Engineer: Which surface of the target, a DUF6086 family protein from Actinoplanes, does this antibody Fv cover?

Analyst: A patch of strands and loops with many acidic side chains, an exposed arginine and some hydrophobic spots. The structures are all computed, and every binding change reflects how a prediction rates that variant's interface, with nothing measured.

Engineer: The target sequence is MTYVFFVDDAEGRTVWSPVSTAGALFTGMVKVVADVDDVPTGLTARADDLHAIDPERFEAFVRRGLSAYASTNHGKIRLALEGVLPTATVLLERCGRPLSPQHDEERTIMQRGQTLGMVW

The starting binder is VH: EVQLVQSGAEVKKPGESLNISCKASGYTFTDHYIAWVRQLPGKGLEWMGIINPRRSVTRYSPSFQGQVTISADKSISTAYLQWRSLKASDSAVYYCAREGNDESHDILWGRGTLVTVSS VL: QSVLTQPPSVSGAPGQRVTISCAGSSSNIGAHLSVYWYQQLPGTAPKLLIYGNNKRPSGVPDRFSGSKSGTSASLAITGLQAEDEADYYCQSWDVSLGPVEVFGTGTKVTVL

Co-folded model of the target and the binder:
């Protein structure tokens, strides 16, 4: 079973097709992170295994996460964000919205995303 | 109570324009996509396209791209299906459907709008 | 490829089991995309019968069941009743041109 993540635009381009476990964990973790700060995730389930990405909202979510990662001294908060941000930054880049890291911490976590071998 | 109320039956001539509507109530309009589905007389269901009312983003079936326009007006919780110039082959029942989202798997259908195009 | 193929009709006597096939492709059902089923009674709008391949909404009896394997899906109706006489449609998503929704060709179920 496979999840599908696609861009919510006229073309609907697929940007990630993970195995179901990976997709479910990612969407669940994104939701938890977003709920803590009461912000939108930018992800909308069209079906259990089909998710539309709102590029504008998702960019805001990722930028907020990167800023929090770079500014926190809490090890457990950094570890939690490390479970989300590498994947999220790759997805955002595939949506045509690459980010420039503002700090070495951001560069490291974004580079980690590039090594994940995320299936299109 | 969650409802989709579609505009009434239409009798038109070839070449005329048409705008049919689907008014939503009982839920937050911008939280769900709205799809349009055609059913030709005696035939099956055909997906025409979809709109995200929050972002006004549409996607069309290749068979309907350029043939119709899907739109929405958030201020009155209404989705639209529009033709610039009707053909006799457009005679059908047209359904709107509210798709599920992260919080609900339910799919809600309108009752349909009968469009008859004849000379 | 942008349509799911169903038999035009199936029939059974009351109490019997009928199955309706839904043949897709590698870009829809074969890409592991979920299958939905709809029941359309004569003169009415379609009604959701199965979502997520095999899940029933509240109020749908358990004699309706769905399954998916490979590029195909199937709806089974056990204990066939007169009220089950309707048209049945499968539906999934096709990713070959970006995710678009595709319906099956429809199956008329006749209760003998």
């Amino acid at each position: 079973m496979t999840y599908v993540f696609f861009v919510d635009d006229a073309e609907g381009r697929t940007v990630w097709s993970p195995v179901s476990t990976a997709g479910a964990l990612f969407t669940g973790m994104v939701k938890v992170v977003a709920d803590v700060d009461d912000v939108p995730t930018g992800l909308t389930a069209r079906a259990d295994d089909l998710h539309a990405i709102d590029p504008e909202r998702f960019e805001a979510f990722v930028r907020r996460g990167l800023s929090a990662y770079a500014s926190t001294n809490h090890g457990k908060i950094r570890l939690a964000l490390e479970g989300v941000l590498p994947t999220a930054t790759v997805l955002l880049e595939r949506c045509g919205r690459p980010l420039s890291p503002q700090h070495d911490e951001e560069r490291t976590i974004m580079q980690r995303g590039q090594t994940l071998g995320m299936v299109w | 109570e969650v409802q989709l109320v579609q505009s009434g039956a239409e009798v038109k001539k070839p070449g005329e324009s048409l705008n049919i509507s689907c008014k939503a109530s009982g839920y937050t309009f911008t939280d769900h996509y709205i799809a349009w589905v055609r059913q030709l007389p005696g035939k099956g269901l055909e997906w025409m396209g979809i709109i995200n009312p929050r972002r006004s983003v549409t996607r069309y079936s290749p068979s309907f791209q350029g043939q119709v326009t899907i739109s929405a007006d958030k201020s009155i919780s209404t989705a639209y299906l529009q033709w610039r110039s009707l053909k006799a082959s457009d005679s059908a029942v047209y359904y709107c459907a509210r798709e599920g989202n992260d919080e609900s798997h339910d799919i809600l259908w309108g009752r349909g709008t009968l469009v008859t195009v004849s000379s | 490829q942008s349509v799911l193929t169903q038999p035009p009709s199936v029939s059974g006597a009351p109490g019997q089991r009928v199955t309706i096939s839904c043949a897709g492709s590698s870009s829809n059902i074969g890409a592991h995309l979920s299958v939905y089923w709809y029941q359309q009674l004569p003169g009415t709008a379609p009604k959701l019968l199965i979502y997520g391949n095999n899940k029933r909404p509240s109020g749908v009896p358990d004699r309706f069941s769905g399954s998916k394997s490979g590029t195909s899906a199937s709806l089974a109706i056990t204990g066939l009743q007169a009220e089950d006489e309707a048209d049945y449609y499968c539906q999934s998503w096709d990713v070959s041109l970006g995710p678009v929704e595709v319906f099956g060709t429809g199956t008329k179920v006749t209760v003998l």

Analyst: Numbering runs sequentially along each chain, without an antibody scheme. Binder residues are marked heavy-chain or light-chain, and unmarked residues are the target's.

Engineer: The first trial is light-chain S34K, in CDR-L1, where the serine hydrogen-bonds to D49. Would that leave binding unaffected?

Analyst: No, predicted binding drops. The lysine rests against D48 without the D49 bond, and salt bridges vanish between light-chain K55 and D48 and between light-chain E101 and R46. A positive charge looks suited to these aspartates, but the long side chain probably fits poorly.

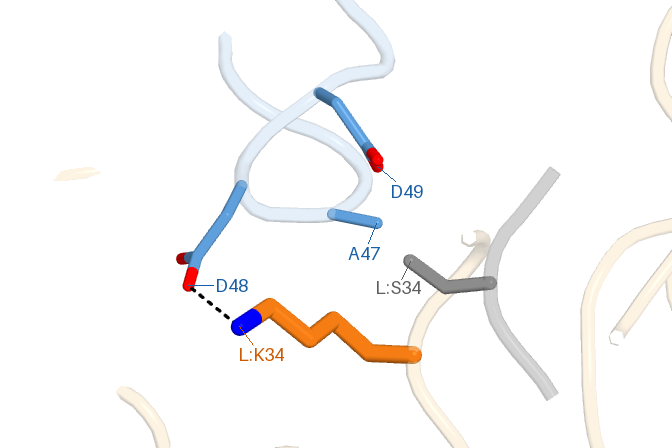
Light-chain S34K near A47, D48 and D49, with the old side chain gray, the new one orange and target residues blue. Only one of the repeated predictions is pictured each time, with dashes for its possible hydrogen bonds; a bond that most other predictions lack is treated as absent in the text.

Engineer: Take heavy-chain R54L + light-chain S34P. The CDR-H2 arginine forms a salt bridge with D54 while lying against the like-charged R57, and the serine bonds to D49. Would the binder hold more firmly?

Analyst: Less firmly, by the prediction. Leucine only grazes D54 and R57, and proline meets D48 instead of bonding to D49. Each gives up a polar interaction, so either could be responsible.

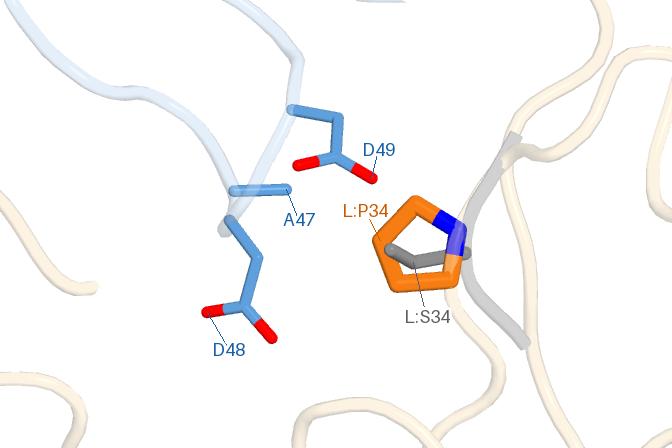
Light-chain S34P beside A47, D48 and D49.

Engineer: Quick check on light-chain W93E, whose CDR-L3 tryptophan lies against A47 and L50: gain, loss or wash?

Analyst: A predicted loss. Glutamate still reaches L50 but leaves A47 and brings negative charge near D49. Heavy-chain D102 also loses its bond to the A45 backbone. This spot likely prefers a broad hydrophobic surface to an acid.

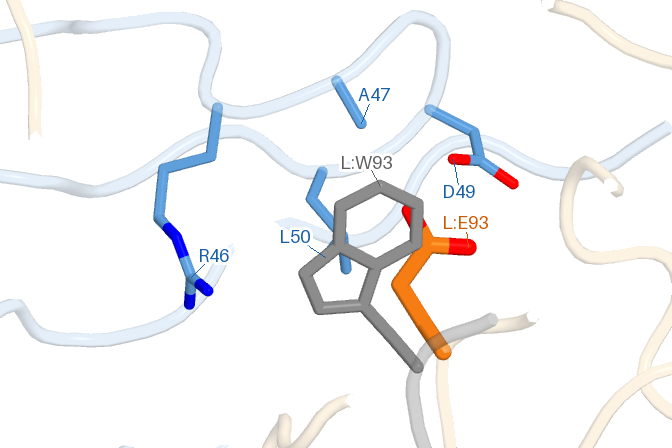
Light-chain W93E among R46, A47, D49 and L50.

Engineer: Light-chain A31F replaces a CDR-L1 alanine that just brushes T2. Does binding stay the same?

Analyst: No, it is predicted to rise, and this becomes the baseline. Phenylalanine reaches V4. Elsewhere, heavy-chain Y33 gains contact with T44, heavy-chain R59 with G12, and light-chain Y36 with A47. A larger hydrophobic side chain may help the whole interface settle.

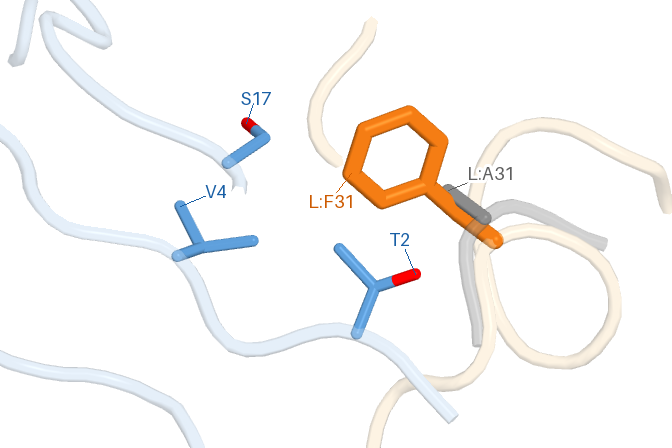
Light-chain A31F with T2, V4 and S17.

Engineer: What about heavy-chain E99K + light-chain F31L? The CDR-H3 glutamate pairs with R46, and the phenylalanine touches V4. Is the grip firmer?

Analyst: No, the modelled grip is weaker. Lysine finds no stable partner, and leucine only skims T2 and D49. Heavy-chain Y33 loses T44, and heavy-chain R59 loses D9 and G12. Reversing the charge opposite R46 is a plausible cause, though this trial cannot separate the mutations.

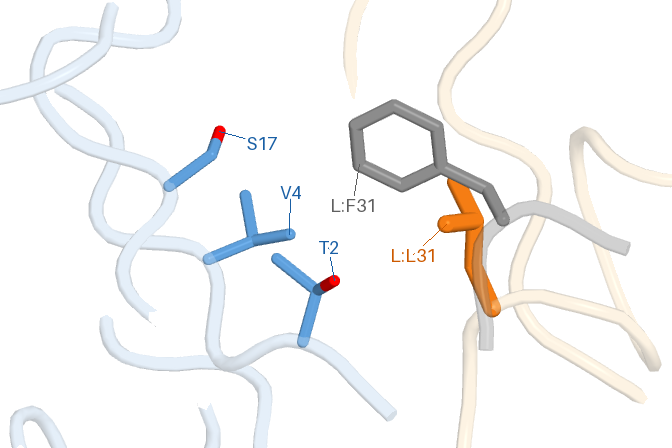
Light-chain F31L near T2, V4 and S17.

Engineer: Consider heavy-chain R55T + light-chain S34R. That CDR-H2 arginine bridges to D8, D54 and E56 and bonds to the D8 backbone. The serine now bonds to D49 through both side chain and backbone. Gain, loss or wash?

Analyst: A large predicted loss. Threonine keeps only a faint touch on D54. The new arginine contacts M1, bridges to D48 and retains the backbone bond to D49, but light-chain K55 loses its own D48 bridge. Contacts with T44 and V4 also go. Abandoning the acidic cluster and crowding the serine's site could both contribute.

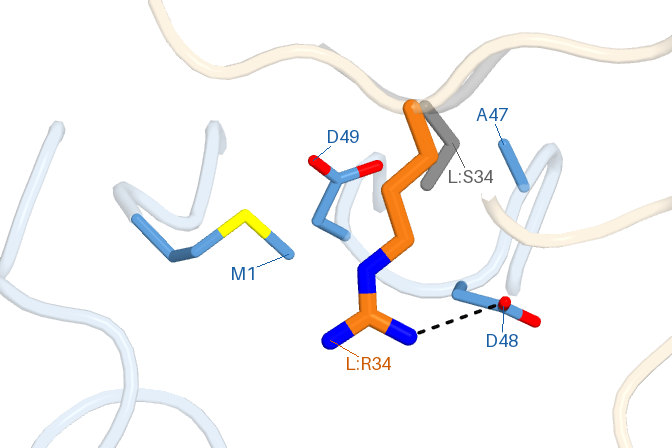
Light-chain S34R with M1, A47, D48 and D49.

Engineer: In light-chain L33D + P99Q, the CDR-L1 leucine touches V4, and the CDR-L3 proline sits against F6, G12 and L50. Is binding unaffected?

Analyst: No, computed binding rises, and both mutations enter the baseline. The aspartate contacts M1 and bonds through its backbone to D49, while light-chain S34 gives up its backbone bond there. Glutamine keeps F6 and L50, though some contacts with G12 and M1 disappear. The loops may sit more comfortably, but neither mutation can take the credit alone.

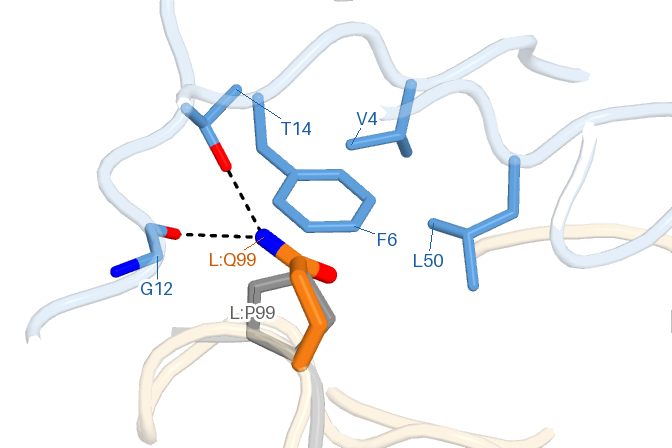
Light-chain P99Q among V4, F6, G12, T14 and L50.

Engineer: Would light-chain D33A hold more firmly, replacing the aspartate that touches M1 and bonds through its backbone to D49?

Analyst: No, far less firmly in the prediction. Alanine hardly reaches D49. Light-chain S34 regains its backbone bond, light-chain H32 picks up M1, and light-chain W93 trades A47 for V4. Since alanine could make the same backbone bond, I infer that the aspartate helps set the loop's shape or position.

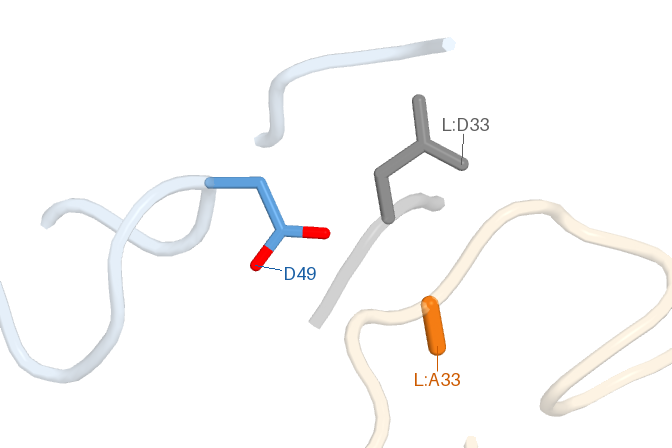
Light-chain D33A near D49, with the old binder laid onto the new pose.

Engineer: Light-chain S34T keeps a hydroxyl where serine bonds to D49. Gain, loss or wash?

Analyst: A computed loss. Threonine nestles against A47 and D49 without making the hydrogen bond. Its extra methyl group probably keeps the hydroxyl from lining up.

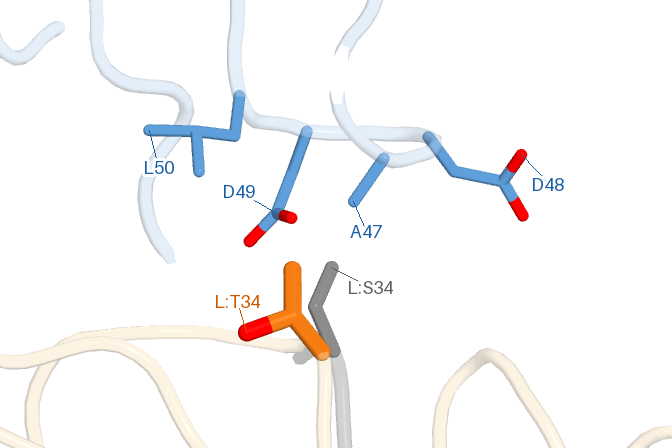
Light-chain S34T beside A47, D48, D49 and L50.

Engineer: And light-chain S34R by itself, again replacing the serine bonded to D49? Does that leave binding unchanged?

Analyst: No, predicted binding falls sharply. Arginine bridges to D48, bonds to the R46 backbone and touches A47. However, the D49 bond goes, heavy-chain D102 loses T44, light-chain W93 loses A47, and light-chain Q99 loses L50. Its bulk seems to disturb more than its new bonds repay.

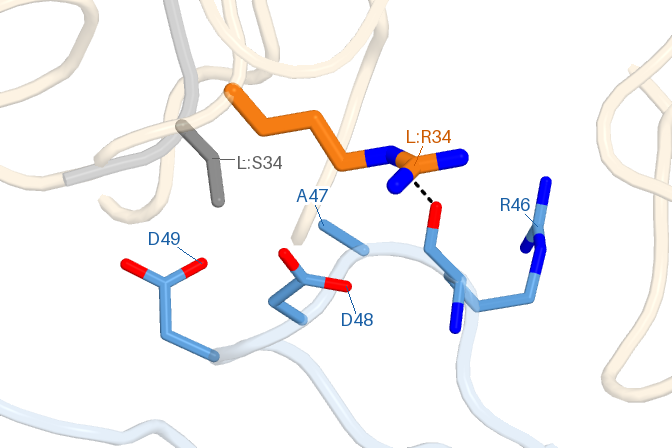
Light-chain S34R with R46, A47, D48 and D49.

Engineer: Heavy-chain R55G removes the arginine that bridges to D8 and D54 and bonds to the D8 backbone. Is the hold any firmer?

Analyst: No, it is expected to weaken. Glycine makes no lasting contact with the target. With this mutation isolated, the likely lesson is that those acids favor a long, positive partner.

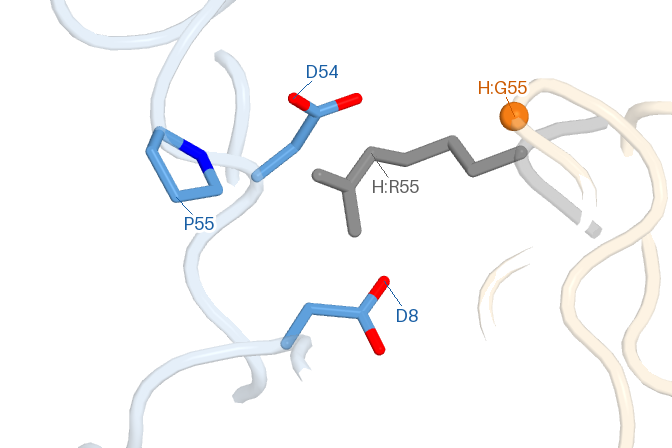
Heavy-chain R55G near D8, D54 and P55.

Engineer: Heavy-chain D102G is in CDR-H3, where the aspartate lies along T44 and A45 and bonds to the A45 backbone. Gain, loss or wash?

Analyst: A predicted wash, so the baseline keeps aspartate. Glycine bonds to A45 backbone to backbone, which suggests this strand can be satisfied without a side chain.

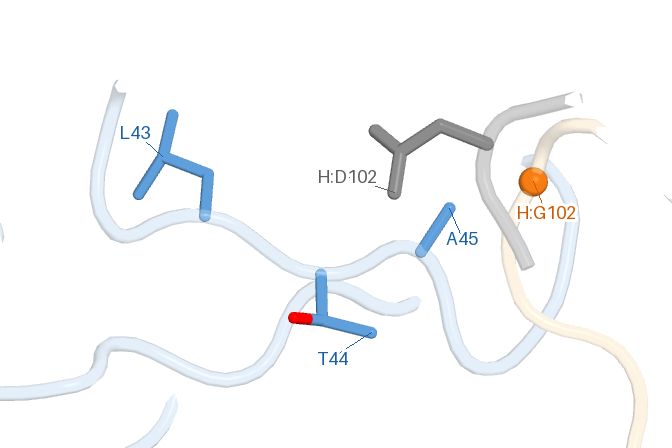
Heavy-chain D102G alongside L43, T44 and A45.

Engineer: Light-chain G98N changes a CDR-L3 glycine that only grazes E11 and G12. Would binding be unaffected?

Analyst: No, modelled binding rises, and the asparagine joins the baseline. It bonds to the E11 backbone and rests on G12. Heavy-chain R59 also gains a bond to the A10 backbone and contact with E11 and G12, while heavy-chain Y33 loses some contact with D8. The amide likely steadies this target loop against both chains.

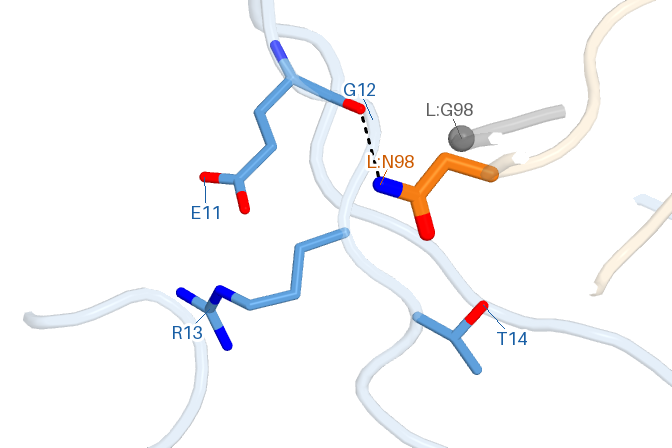
Light-chain G98N with E11, G12, R13 and T14.

Engineer: Take light-chain F31L alone. The phenylalanine now touches T2 and V4 and bonds to T2 backbone to backbone. Would leucine hold more firmly?

Analyst: About as firmly, by the prediction, so phenylalanine stays. Leucine keeps the T2 contact and backbone bond but misses V4. Light-chain Q99 also loses V4, while light-chain H32 gains L50. The ring appears dispensable here. That points toward heavy-chain E99K in the earlier paired loss, although the baseline has since changed.

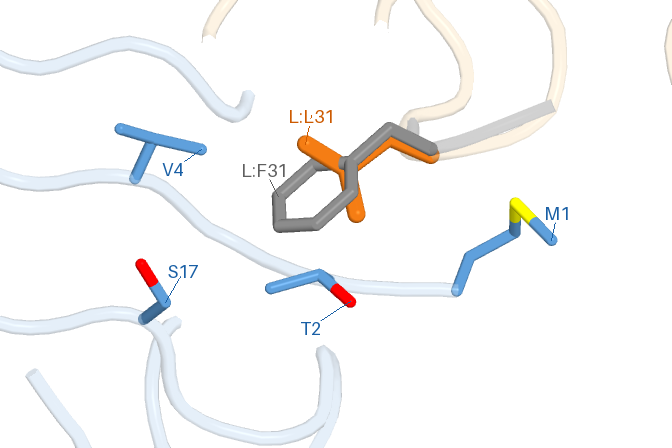
Light-chain F31L near M1, T2, V4 and S17.

Engineer: Which design comes out best overall?

Analyst: The one carrying light-chain A31F + L33D + G98N + P99Q. Its interface is confidently modelled, and its predicted binding is far better than the start's.

Its sequence is VH: EVQLVQSGAEVKKPGESLNISCKASGYTFTDHYIAWVRQLPGKGLEWMGIINPRRSVTRYSPSFQGQVTISADKSISTAYLQWRSLKASDSAVYYCAREGNDESHDILWGRGTLVTVSS VL: QSVLTQPPSVSGAPGQRVTISCAGSSSNIGFHDSVYWYQQLPGTAPKLLIYGNNKRPSGVPDRFSGSKSGTSASLAITGLQAEDEADYYCQSWDVSLNQVEVFGTGTKVTVL

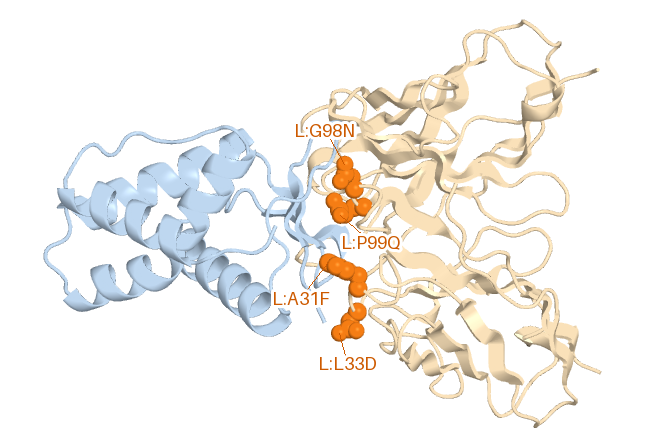
The whole final complex, with the target pale blue, the binder pale orange and side chains that differ from the start as orange spheres.

Engineer: So what does this target want from a binder?

Analyst: The predictions favor arginine at heavy-chain 55 against D8 and D54 and, less certainly, glutamate at heavy-chain 99 opposite R46. In the light chain, they favor a sizable hydrophobic residue at 31 by T2, aspartate at 33, a small serine at 34 bonding to D49, and tryptophan at 93 over A47 and L50. Asparagine at light-chain 98 suits the E11 backbone. Glutamine at light-chain 99 finally bonds to T14 and the G12 backbone, though its own contribution is untested, and heavy-chain 102 tolerates glycine.

They argue against alanine at light-chain 33, an acid at light-chain 93, and anything bulkier than serine at light-chain 34, even a positive residue that seems to match the nearby aspartates.